# Interface edits in a minibinder against a DUF1684 protein

The starting design is a 93-residue helical minibinder that rests against its target mainly through a loop, the start of its second helix and a patch on its third and fourth helices. The target is a DUF1684 domain-containing protein from unclassified Candidatus Bathyarchaeota, and the sequence used may be one domain of it. All structures and binding outcomes described here are computed, not measured.

Target sequence: MSKDEVQSVLHWREEKDQAFKGHFASPIPENMRGQFSGLNYYPVNPSYRLLCRLNKYPNPASVMMMTSTGEEREYLKVGHFSFIIGGKTHTLHAYKDLRQEASEKESLFIPFRDSTSGIETYEASRYLEIEETKEGEFLVDFNKAYNPFCAYTDTYSCPLPPRENWLEVEIKAGERKYIE

Starting design: GEEEEEEEEELSKYAPPWMRQQILSIRSAIKKKLMKKFGVEDDEEIDKWLSKQFNKQFKEYSEQKKSGTPTKTSEEFEKELYENFKEFLKERQ

Backbone model:
């Protein structure tokens, strides 16, 4: 990663901290926002910024994903990414939220767990929201992995990662467990 | 075309990815409320209209933060959505 790419991630984190403290839709309980001092992150690590091609499923299936409140939410399972970490191949399946409006910029949703879950990172899941690059590739950047809103206030309904997205590796990048 | 592309780029600049799942849930809930209140059936144009309203709100929030002006509450935003939805329905006829 270039210096500019690292600084872009750091700027994005700073903007997120400001929004968490002051945005009307912040997941931080209103009575705790005055005390909010920032989110916790791993250092930016170039090894977790991966340029991947989507392995598309020829006939994507609609699936019902369980949420933290016991509700189910419909997603389109569009394909998977394969990548190497620590000399081993790992796979993550990518989903499309069917409530996304057609004229909006398309992004793929990747809920996942890894071996840091419940230790250094949020127990239930972290998320990626990724966009296609100009050449049909996606930037799978775990430095931008983020906590679901239910990590901050448990009344939110948040998709849980299917078992096929439970990685058997530590992803020491992105957002860490929130403490306060 | 080009106006639509510029509008999409501008709106995506203000809609942070880490809010996306929650915003889609809120938008879906509001859509159901609007359809029930005004007696209308589901339509892809309603989805497009709502998307524009939410992206406009995020843009306004970002601009108001930079300038230090008071930001709109979620209650104020929903009230405006109800009023503006009446106009949207009239123009569709």
């Amino acid at each position: 990663m270039s210096k500019d790419e690292v600084q872009s991630v750091l700027h994005w984190r700073e903007e997120k901290d400001q929004a968490f403290k002051g945005h009307f839709a912040s997941p931080i309980p209103e009575n705790m926002r005055g005390q909010f001092s920032g989110l916790n992150y791993y250092p930016v690590n170039p090894s977790y910024r991966l340029l991947c091609r989507l392995n598309k499923y020829p006939n994507p299936a609609s699936v019902m994903m369980m949420t933290s409140t016991g509700e189910e939410r419909e997603y389109l399972k569009v394909g998977h990414f394969s990548f190497i970490i620590g000399g081993k191949t790992h796979t993550l399946h990518a989903y499309k939220d069917l409530r996304q409006e057609a004229s909006e910029k398309e992004s793929l949703f990747i809920p996942f767990r890894d071996s840091t879950s419940g230790i250094e990172t949020y127990e239930a899941s972290r998320y990626l929201e990724i966009e296609e690059t100009k050449e049909g590739e996606f930037l799978v950047d775990f430095n931008k992995a983020y906590n679901p809103f239910c990590a901050y206030t448990d009344t939110y309904s948040c998709p849980l990662p299917p078992r096929e997205n439970w990685l058997e590796v530590e992803i020491k990048a992105g957002e860490r467990k929130y403490i306060e | 075309g080009e106006e639509e592309e510029e509008e999409e780029e501008e709106l995506s600049k203000y809609a942070p990815p880490w809010m996306r799942q929650q915003i889609l849930s809120i938008r879906s809930a509001i859509k159901k409320k609007l359809m029930k209140k005004f007696g209308v059936e589901d339509d892809e144009e309603i989805d497009k209209w709502l998307s524009k309203q939410f992206n406009k709100q995020f843009k306004e929030y970002s601009e108001q933060k930079k300038s230090g002006t008071p930001t709109k509450t979620s209650e104020e935003f929903e009230k405006e959505l109800y009023e503006n939805f009446k106009e949207f329905l009239k123009e569709r006829q």

In the binder's loop, W18 lies among target W12, K16, A19, F20, Y146 and F149, flanked by binder P17 and M19. On helix 2, Q21 hydrogen-bonds to target Y75 and E129, Q22 meets target F149, and L24 leans on target D97 and R99. Binder Q57, F58, Y61 and S74 gather around the target loop that carries H23 and F24.

## Trial 1: E6K, Q21H, A29Y

Together, E6K, Q21H and A29Y are predicted to stabilize the complex greatly relative to the start. Binder A29 has no steady partner, whereas Y29 reaches target T155 and Y156, plausibly extending the interface along helix 2. Binder H21 keeps the hydrogen bond to target E129 and now packs against target Y75. Position 6 makes no lasting contact either way, so the helix 2 edits are the likelier contributors. All three are carried forward.

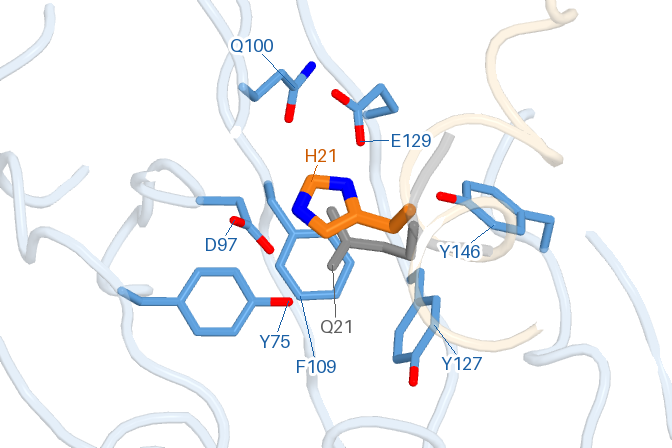
Q21H, with the old side chain in gray, the new one in orange and target residues, including Y75, F109 and E129, in blue. Throughout, dashed lines are the polar contacts of just the one model drawn; the text follows the consensus of the predictions, so the two can differ.

## Trial 2: L24N, S74D

L24N with S74D is predicted to destabilize the complex severely compared with the best design so far, and neither is kept. Binder N24 trades packing against target D97 for a hydrogen bond. On helix 4, S74 hydrogen-bonds to target R33 and the target F24 backbone; D74 forms a salt bridge with R33 but also sits close to target E30. Charge repulsion and lost leucine packing may outweigh the new polar bonds.

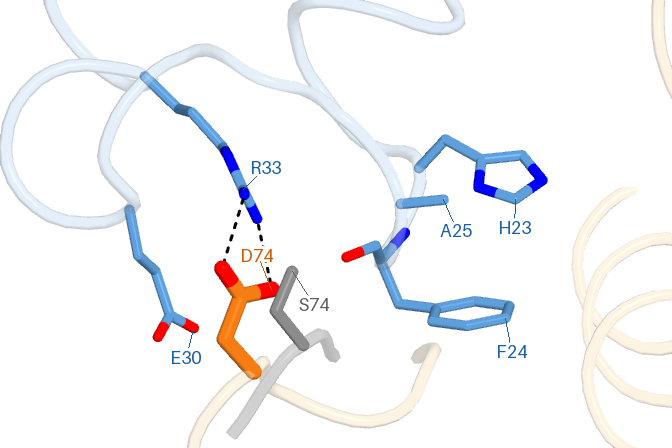
S74D with target F24, E30 and R33.

## Trial 3: Q22E, S28D

The edits Q22E and S28D are predicted to stabilize the complex, and both join the best design so far. Binder S28 has no steady contact, while D28 forms a salt bridge with target R99, a plausible source of the gain. Binder E22 behaves much like the glutamine, lying among target aromatics, including Y127 and F149, and hydrogen-bonding to the F149 backbone.

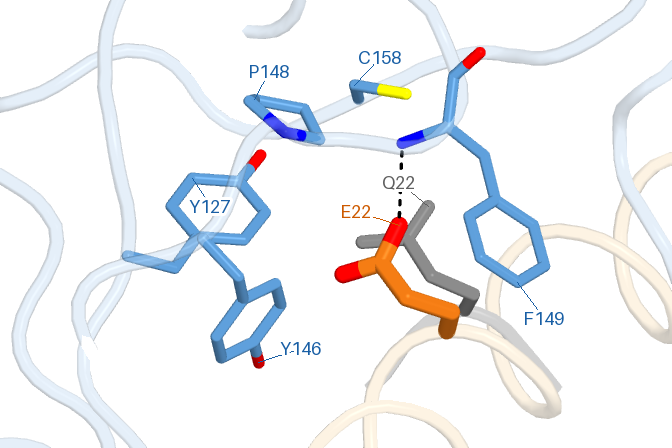
Q22E with target Y127, Y146, P148 and F149.

## Trial 4: E8N, L24Q, S25Y, Y61F

Combining E8N, L24Q, S25Y and Y61F is predicted to destabilize the complex greatly, so the set is dropped. Binder Q24 retains target Q100 but loses D97 and R99. Binder Y25 gives up serine's hydrogen bonds to target R73 and S157, instead packing against R73 and P159 and bonding to Y75. Binder N8 loses target E101, while F61 keeps the tyrosine's partners. The helix 2 changes seem the likelier cause.

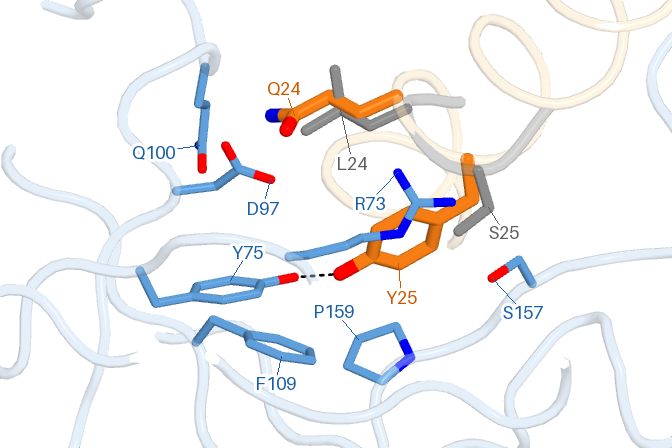
S25Y and L24Q with target R73, Y75, D97, Q100 and P159.

## Trial 5: E9R, L11K, W18Y, S25I

With E9R, L11K, W18Y and S25I, the predicted stability of the complex is about the same, and the edits are not adopted. In the binder loop, Y18 stays against target W12, K16 and A19 and adds E15, but loses F20, Y146 and F149. Binder I25 replaces hydrogen bonds with packing against target R73 and Y156. The helix 1 edits remove only glancing contacts. Positions 18 and 25 appear adaptable, although gains and losses could be cancelling.

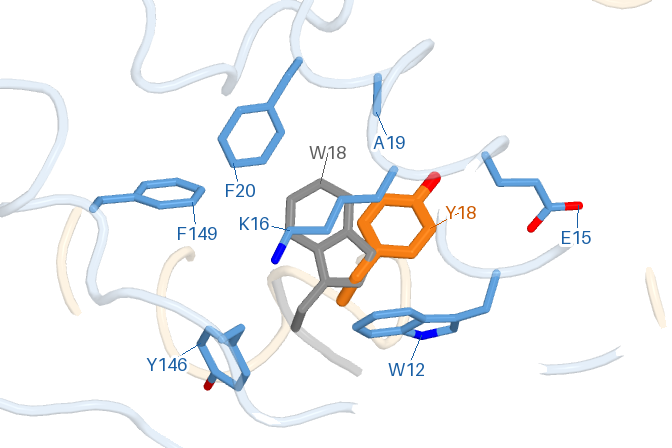
W18Y with target W12, K16, A19, F20 and F149.

## Trial 6: E9K, H21Q, D28E, F58V

E9K, H21Q, D28E and F58V are predicted to destabilize the complex and are discarded. Binder E28 keeps its charge yet loses the salt bridge to target R99, suggesting that side-chain length matters. On helix 3, the smaller V58 holds target F24 but not H23. Binder Q21 still hydrogen-bonds to target Y75 but no longer reaches P159, and binder K9 only grazes the target.

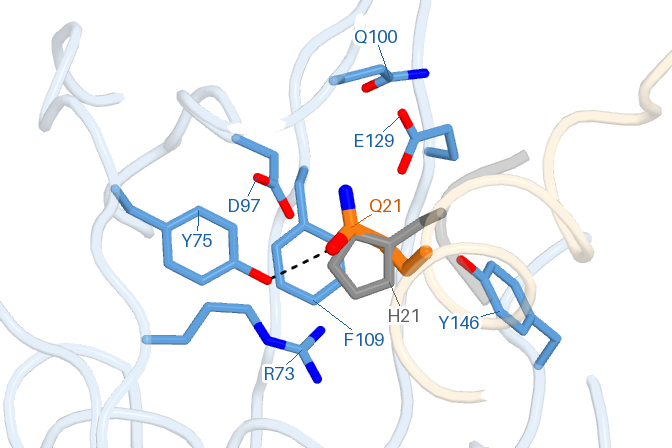
H21Q with target Y75, F109 and E129.

## Trial 7: E9A, W18F, H21F, F58K

The set E9A, W18F, H21F and F58K is predicted to destabilize the complex sharply and is not retained. The binder shifts, and its F18 moves off target W12, K16 and Y146 toward H23 and A25. Binder F21 packs among target aromatics but cannot make histidine's side-chain hydrogen bond to target Y75. Binder K58 loses target H23 and F24, while A9 gives up only a marginal contact. The losses at 21 and 58 are plausible causes, though neither is isolated.

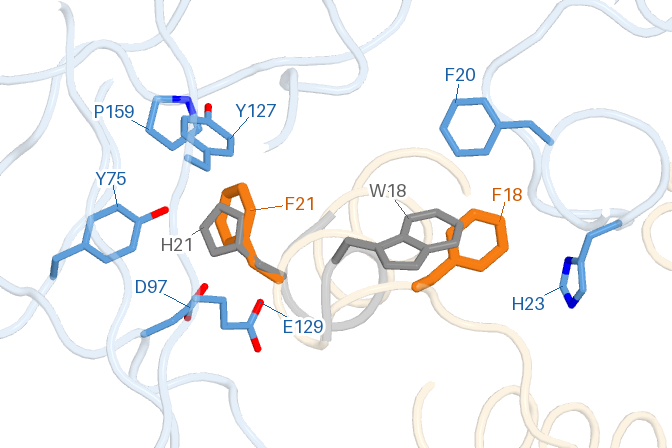
H21F and W18F with target F20, H23, Y75, Y127 and P159.

## Trial 8: E8K, L11E, E22R

Introducing E8K, L11E and E22R is predicted to destabilize the complex greatly, and the best design so far stands. Binder R22 loses target Y127, Y146 and the hydrogen bond to the F149 backbone, lying instead against F149 and Y156. On helix 1, K8 leaves target E101 and E11 pairs with target K105. The pose shifts, and binder S25 loses its hydrogen bonds. Arginine may be too long for this site, or the new helix 1 pairing may draw the binder out of place.

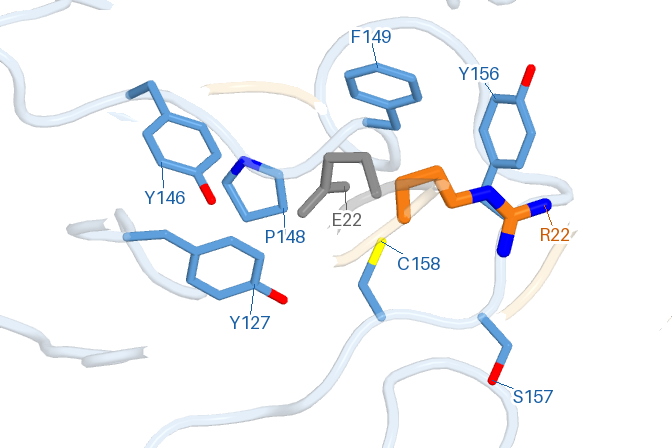
E22R with target Y127, Y146, F149 and Y156.

## Trial 9: E22Q, Q57G

E22Q and Q57G are predicted to leave the complex about as stable as before, and are not carried forward. Binder Q22 keeps the aromatic neighbours of E22 and hydrogen-bonds to the backbone of target N147 as well as F149. Binder G57 only brushes target F24, where glutamine packs against it. A negative charge at 22 thus seems dispensable, which points indirectly to D28 in trial 3.

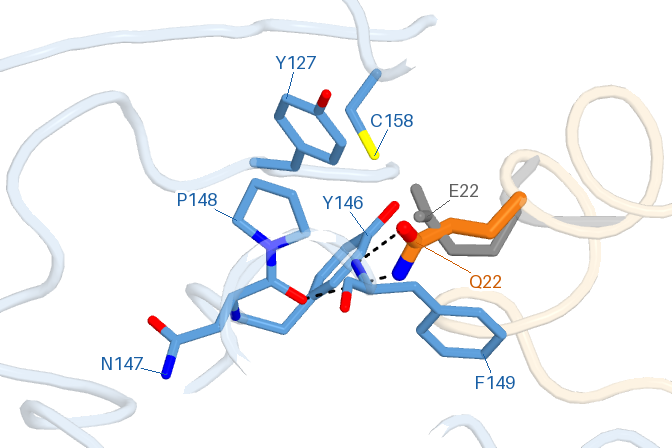
E22Q with target Y127, Y146, N147 and F149.

## Trial 10: L24V, Q57I

Pairing L24V with Q57I is predicted to destabilize the complex severely, so both are dropped. Binder L24 spans target D97, R99 and Q100, whereas the shorter valine scarcely reaches R99. Binder I57 still meets target F24. Since position 57 appears to tolerate even glycine, L24V is the stronger suspect: hydrophobicity without leucine's shape seems insufficient. Both new residues are also beta-branched, which can weaken helices.

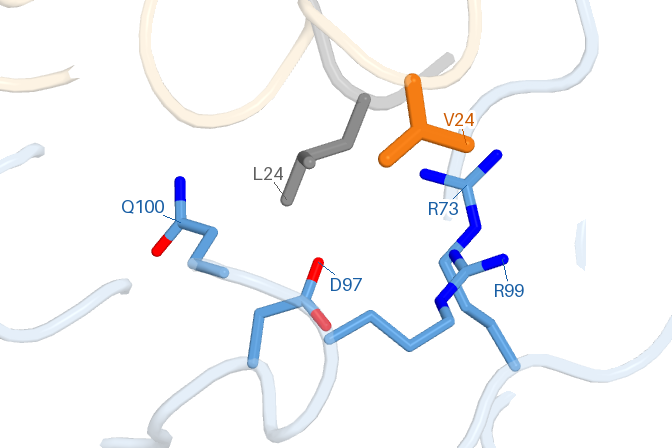
L24V with target D97, R99 and Q100.

## Trial 11: M19W, L24H, K72A, F77M

M19W, L24H, K72A and F77M are predicted to destabilize the complex by a wide margin, and none is kept. Binder W19 adds target A19, F20, S26 and F149 to methionine's partners, but binder W18 loses target A19 and F149, so the adjacent tryptophans may compete for one surface. Binder H24 retains only target R99. Binder A72 remains peripheral, and M77 still touches target F24.

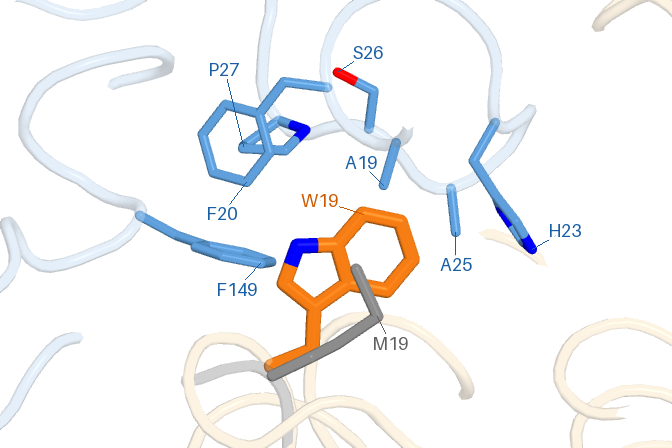
M19W with target A19, F20, H23, A25 and F149.

## Trial 12: L24A, Y29G

L24A and Y29G together are predicted to destabilize the complex greatly and are set aside. Binder A24 keeps only a faint contact with target R99, and G29 loses target T155 and Y156. Both edits strip packing from helix 2, and glycine may also loosen the helix itself.

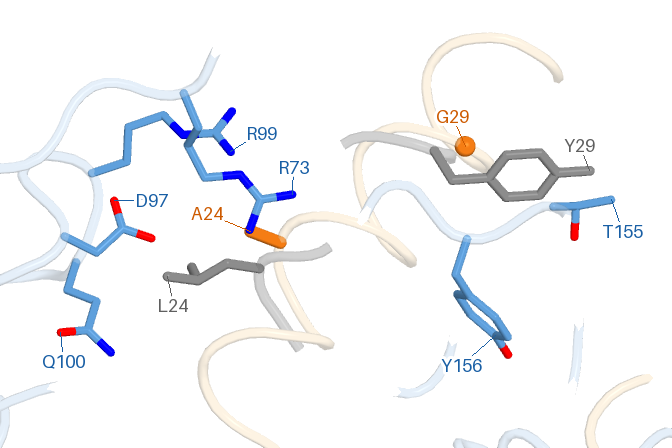
L24A and Y29G with target D97, R99, T155 and Y156.

## Trial 13: S12R, Y61T

After S12R and Y61T, predicted stability is essentially unchanged, and the best design so far stays. On helix 1, R12 gains a hydrogen bond to target S103. On helix 3, T61 keeps target F24 but loses H23, while binder F54 comes into contact with target F24. Either the ring at 61 contributes little or the new contacts make up for it.

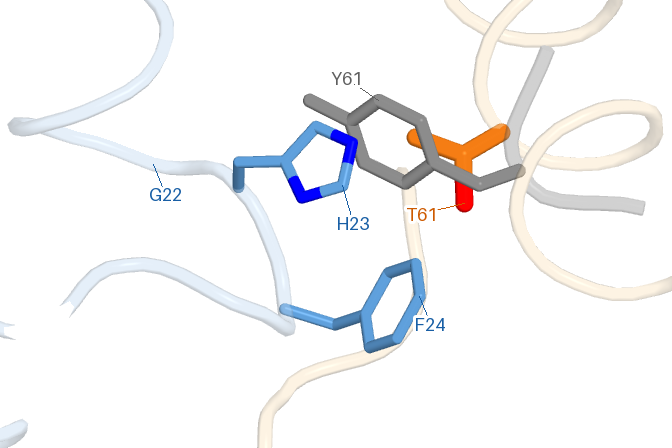
Y61T with target G22, H23 and F24.

## Trial 14: Y29S, F58G

The combination of Y29S and F58G is predicted to destabilize the complex sharply and is rejected. Binder S29 does not reach target T155 or Y156, and G58 loses target H23 and hardly meets F24. Removing aromatic packing from separate patches probably explains the result, though their shares cannot be told apart.

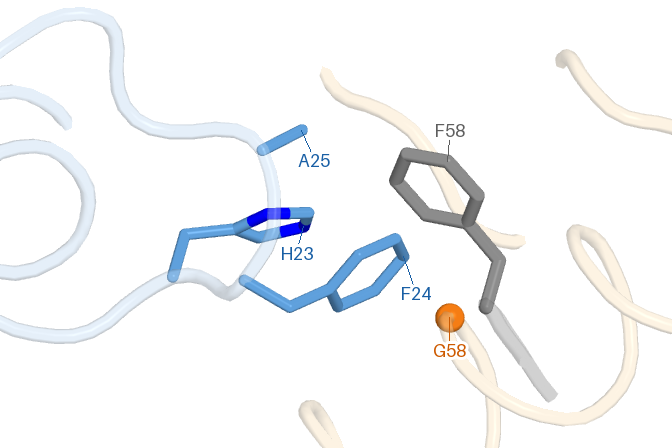
F58G with target H23, F24 and A25.

## Trial 15: M19F, D28A, F58K

M19F, D28A and F58K are predicted to destabilize the complex severely, and none goes forward. Binder A28 cannot form the salt bridge to target R99, and K58 again loses target H23 and F24. Binder F19 exchanges target H23 and A25 for W12, E129 and Y146. A new salt bridge from binder K65 to target E15 apparently does not offset the losses.

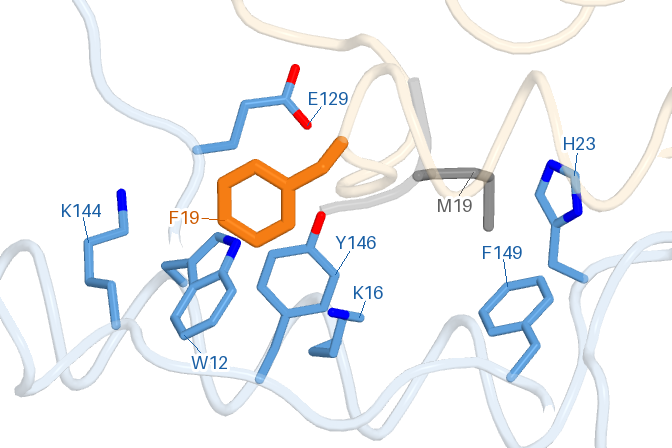
M19F with target W12, H23, E129 and Y146.

## Trial 16: W18F, R20S, S25D, E75K

Applied together, W18F, R20S, S25D and E75K are predicted to stabilize the complex, and all enter the best design so far. Binder D25 replaces serine's hydrogen bonds with salt bridges to target R73 and R99. Binder K75 keeps its backbone hydrogen bond to target E30 while removing a negative charge beside it. Binder S20 gives up arginine's salt bridge to target E131 but hydrogen-bonds to E129 through both side chain and backbone.

Binder F18 moves from target W12, K16 and Y146 toward H23 and A25, as in trial 7, where the outcome is the opposite. Its value therefore remains uncertain, and better charge matching is a reasonable explanation for the gain.

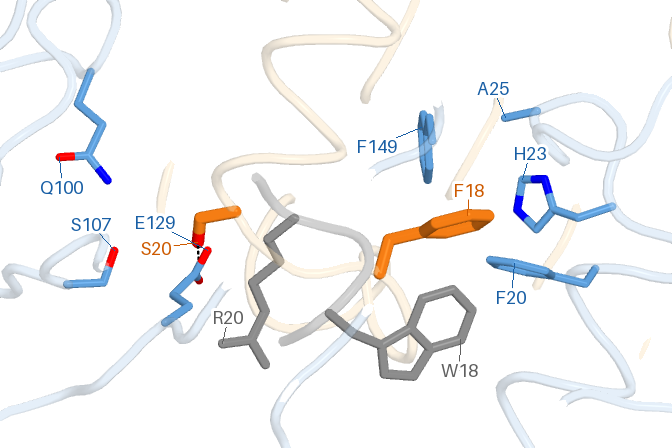
W18F and R20S, with the old binder laid onto the new pose, beside target F20, H23, A25, E129 and F149.

## Trial 17: S20H, K72F, F77D

S20H, K72F and F77D are predicted to destabilize the complex greatly and are not adopted. Binder H20 reaches target Q100 and E104 but loses the side-chain hydrogen bond to E129. Binder F72 leaves target F24 for A19, G22 and H23. Binder D77 still lies against target F24, putting a charge where a ring packed before, which probably carries a desolvation cost.

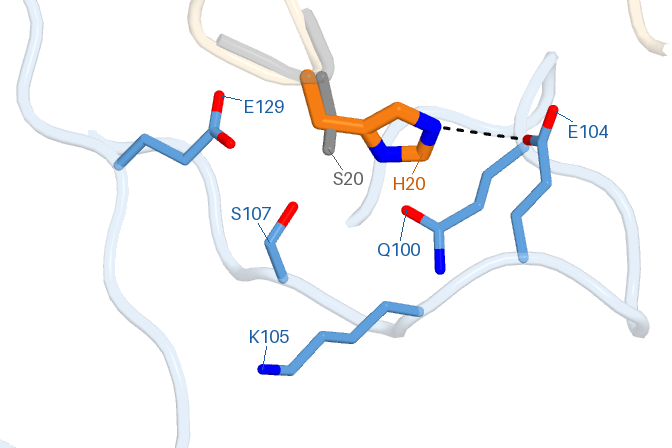
S20H with target Q100, E104 and E129.

## The final design

The best design overall comes from trial 16 and is predicted to form a far more stable complex than the start. It carries E6K, W18F, R20S, Q21H, Q22E, S25D, S28D, A29Y and E75K, and its interface is modelled with confidence.

Final sequence: GEEEEKEEEELSKYAPPFMSHEILDIRDYIKKKLMKKFGVEDDEEIDKWLSKQFNKQFKEYSEQKKSGTPTKTSKEFEKELYENFKEFLKERQ

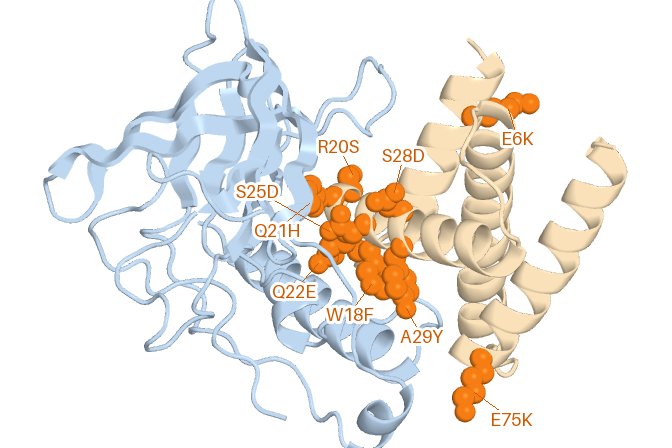
The whole final complex, with the target in pale blue, the binder in pale orange and side chains that differ from the start as orange spheres.

## What this target wants from a binder

Every trial combines edits, so preferences at single positions are inferences. On binder helix 2, the predictions favor histidine at 21 for both packing and hydrogen bonding, leucine at 24 against target D97, R99 and Q100, aspartates at 25 and 28 facing the target's R73 and R99 patch, and tyrosine at 29 over target T155 and Y156. Serine suits position 20, and either glutamate or glutamine suits 22.

Elsewhere they favor an aromatic at binder position 18 beside methionine at 19, phenylalanines at 58 and 77 against target F24, and no acid at 74 or 75 near target E30. Binder positions 57 and 61 appear more forgiving.

The predictions argue against replacing binder L24, removing the rings at 29, 58 or 77, and placing arginine at 22 or an aromatic at 19. New contacts elsewhere do not rescue the designs that carry those changes.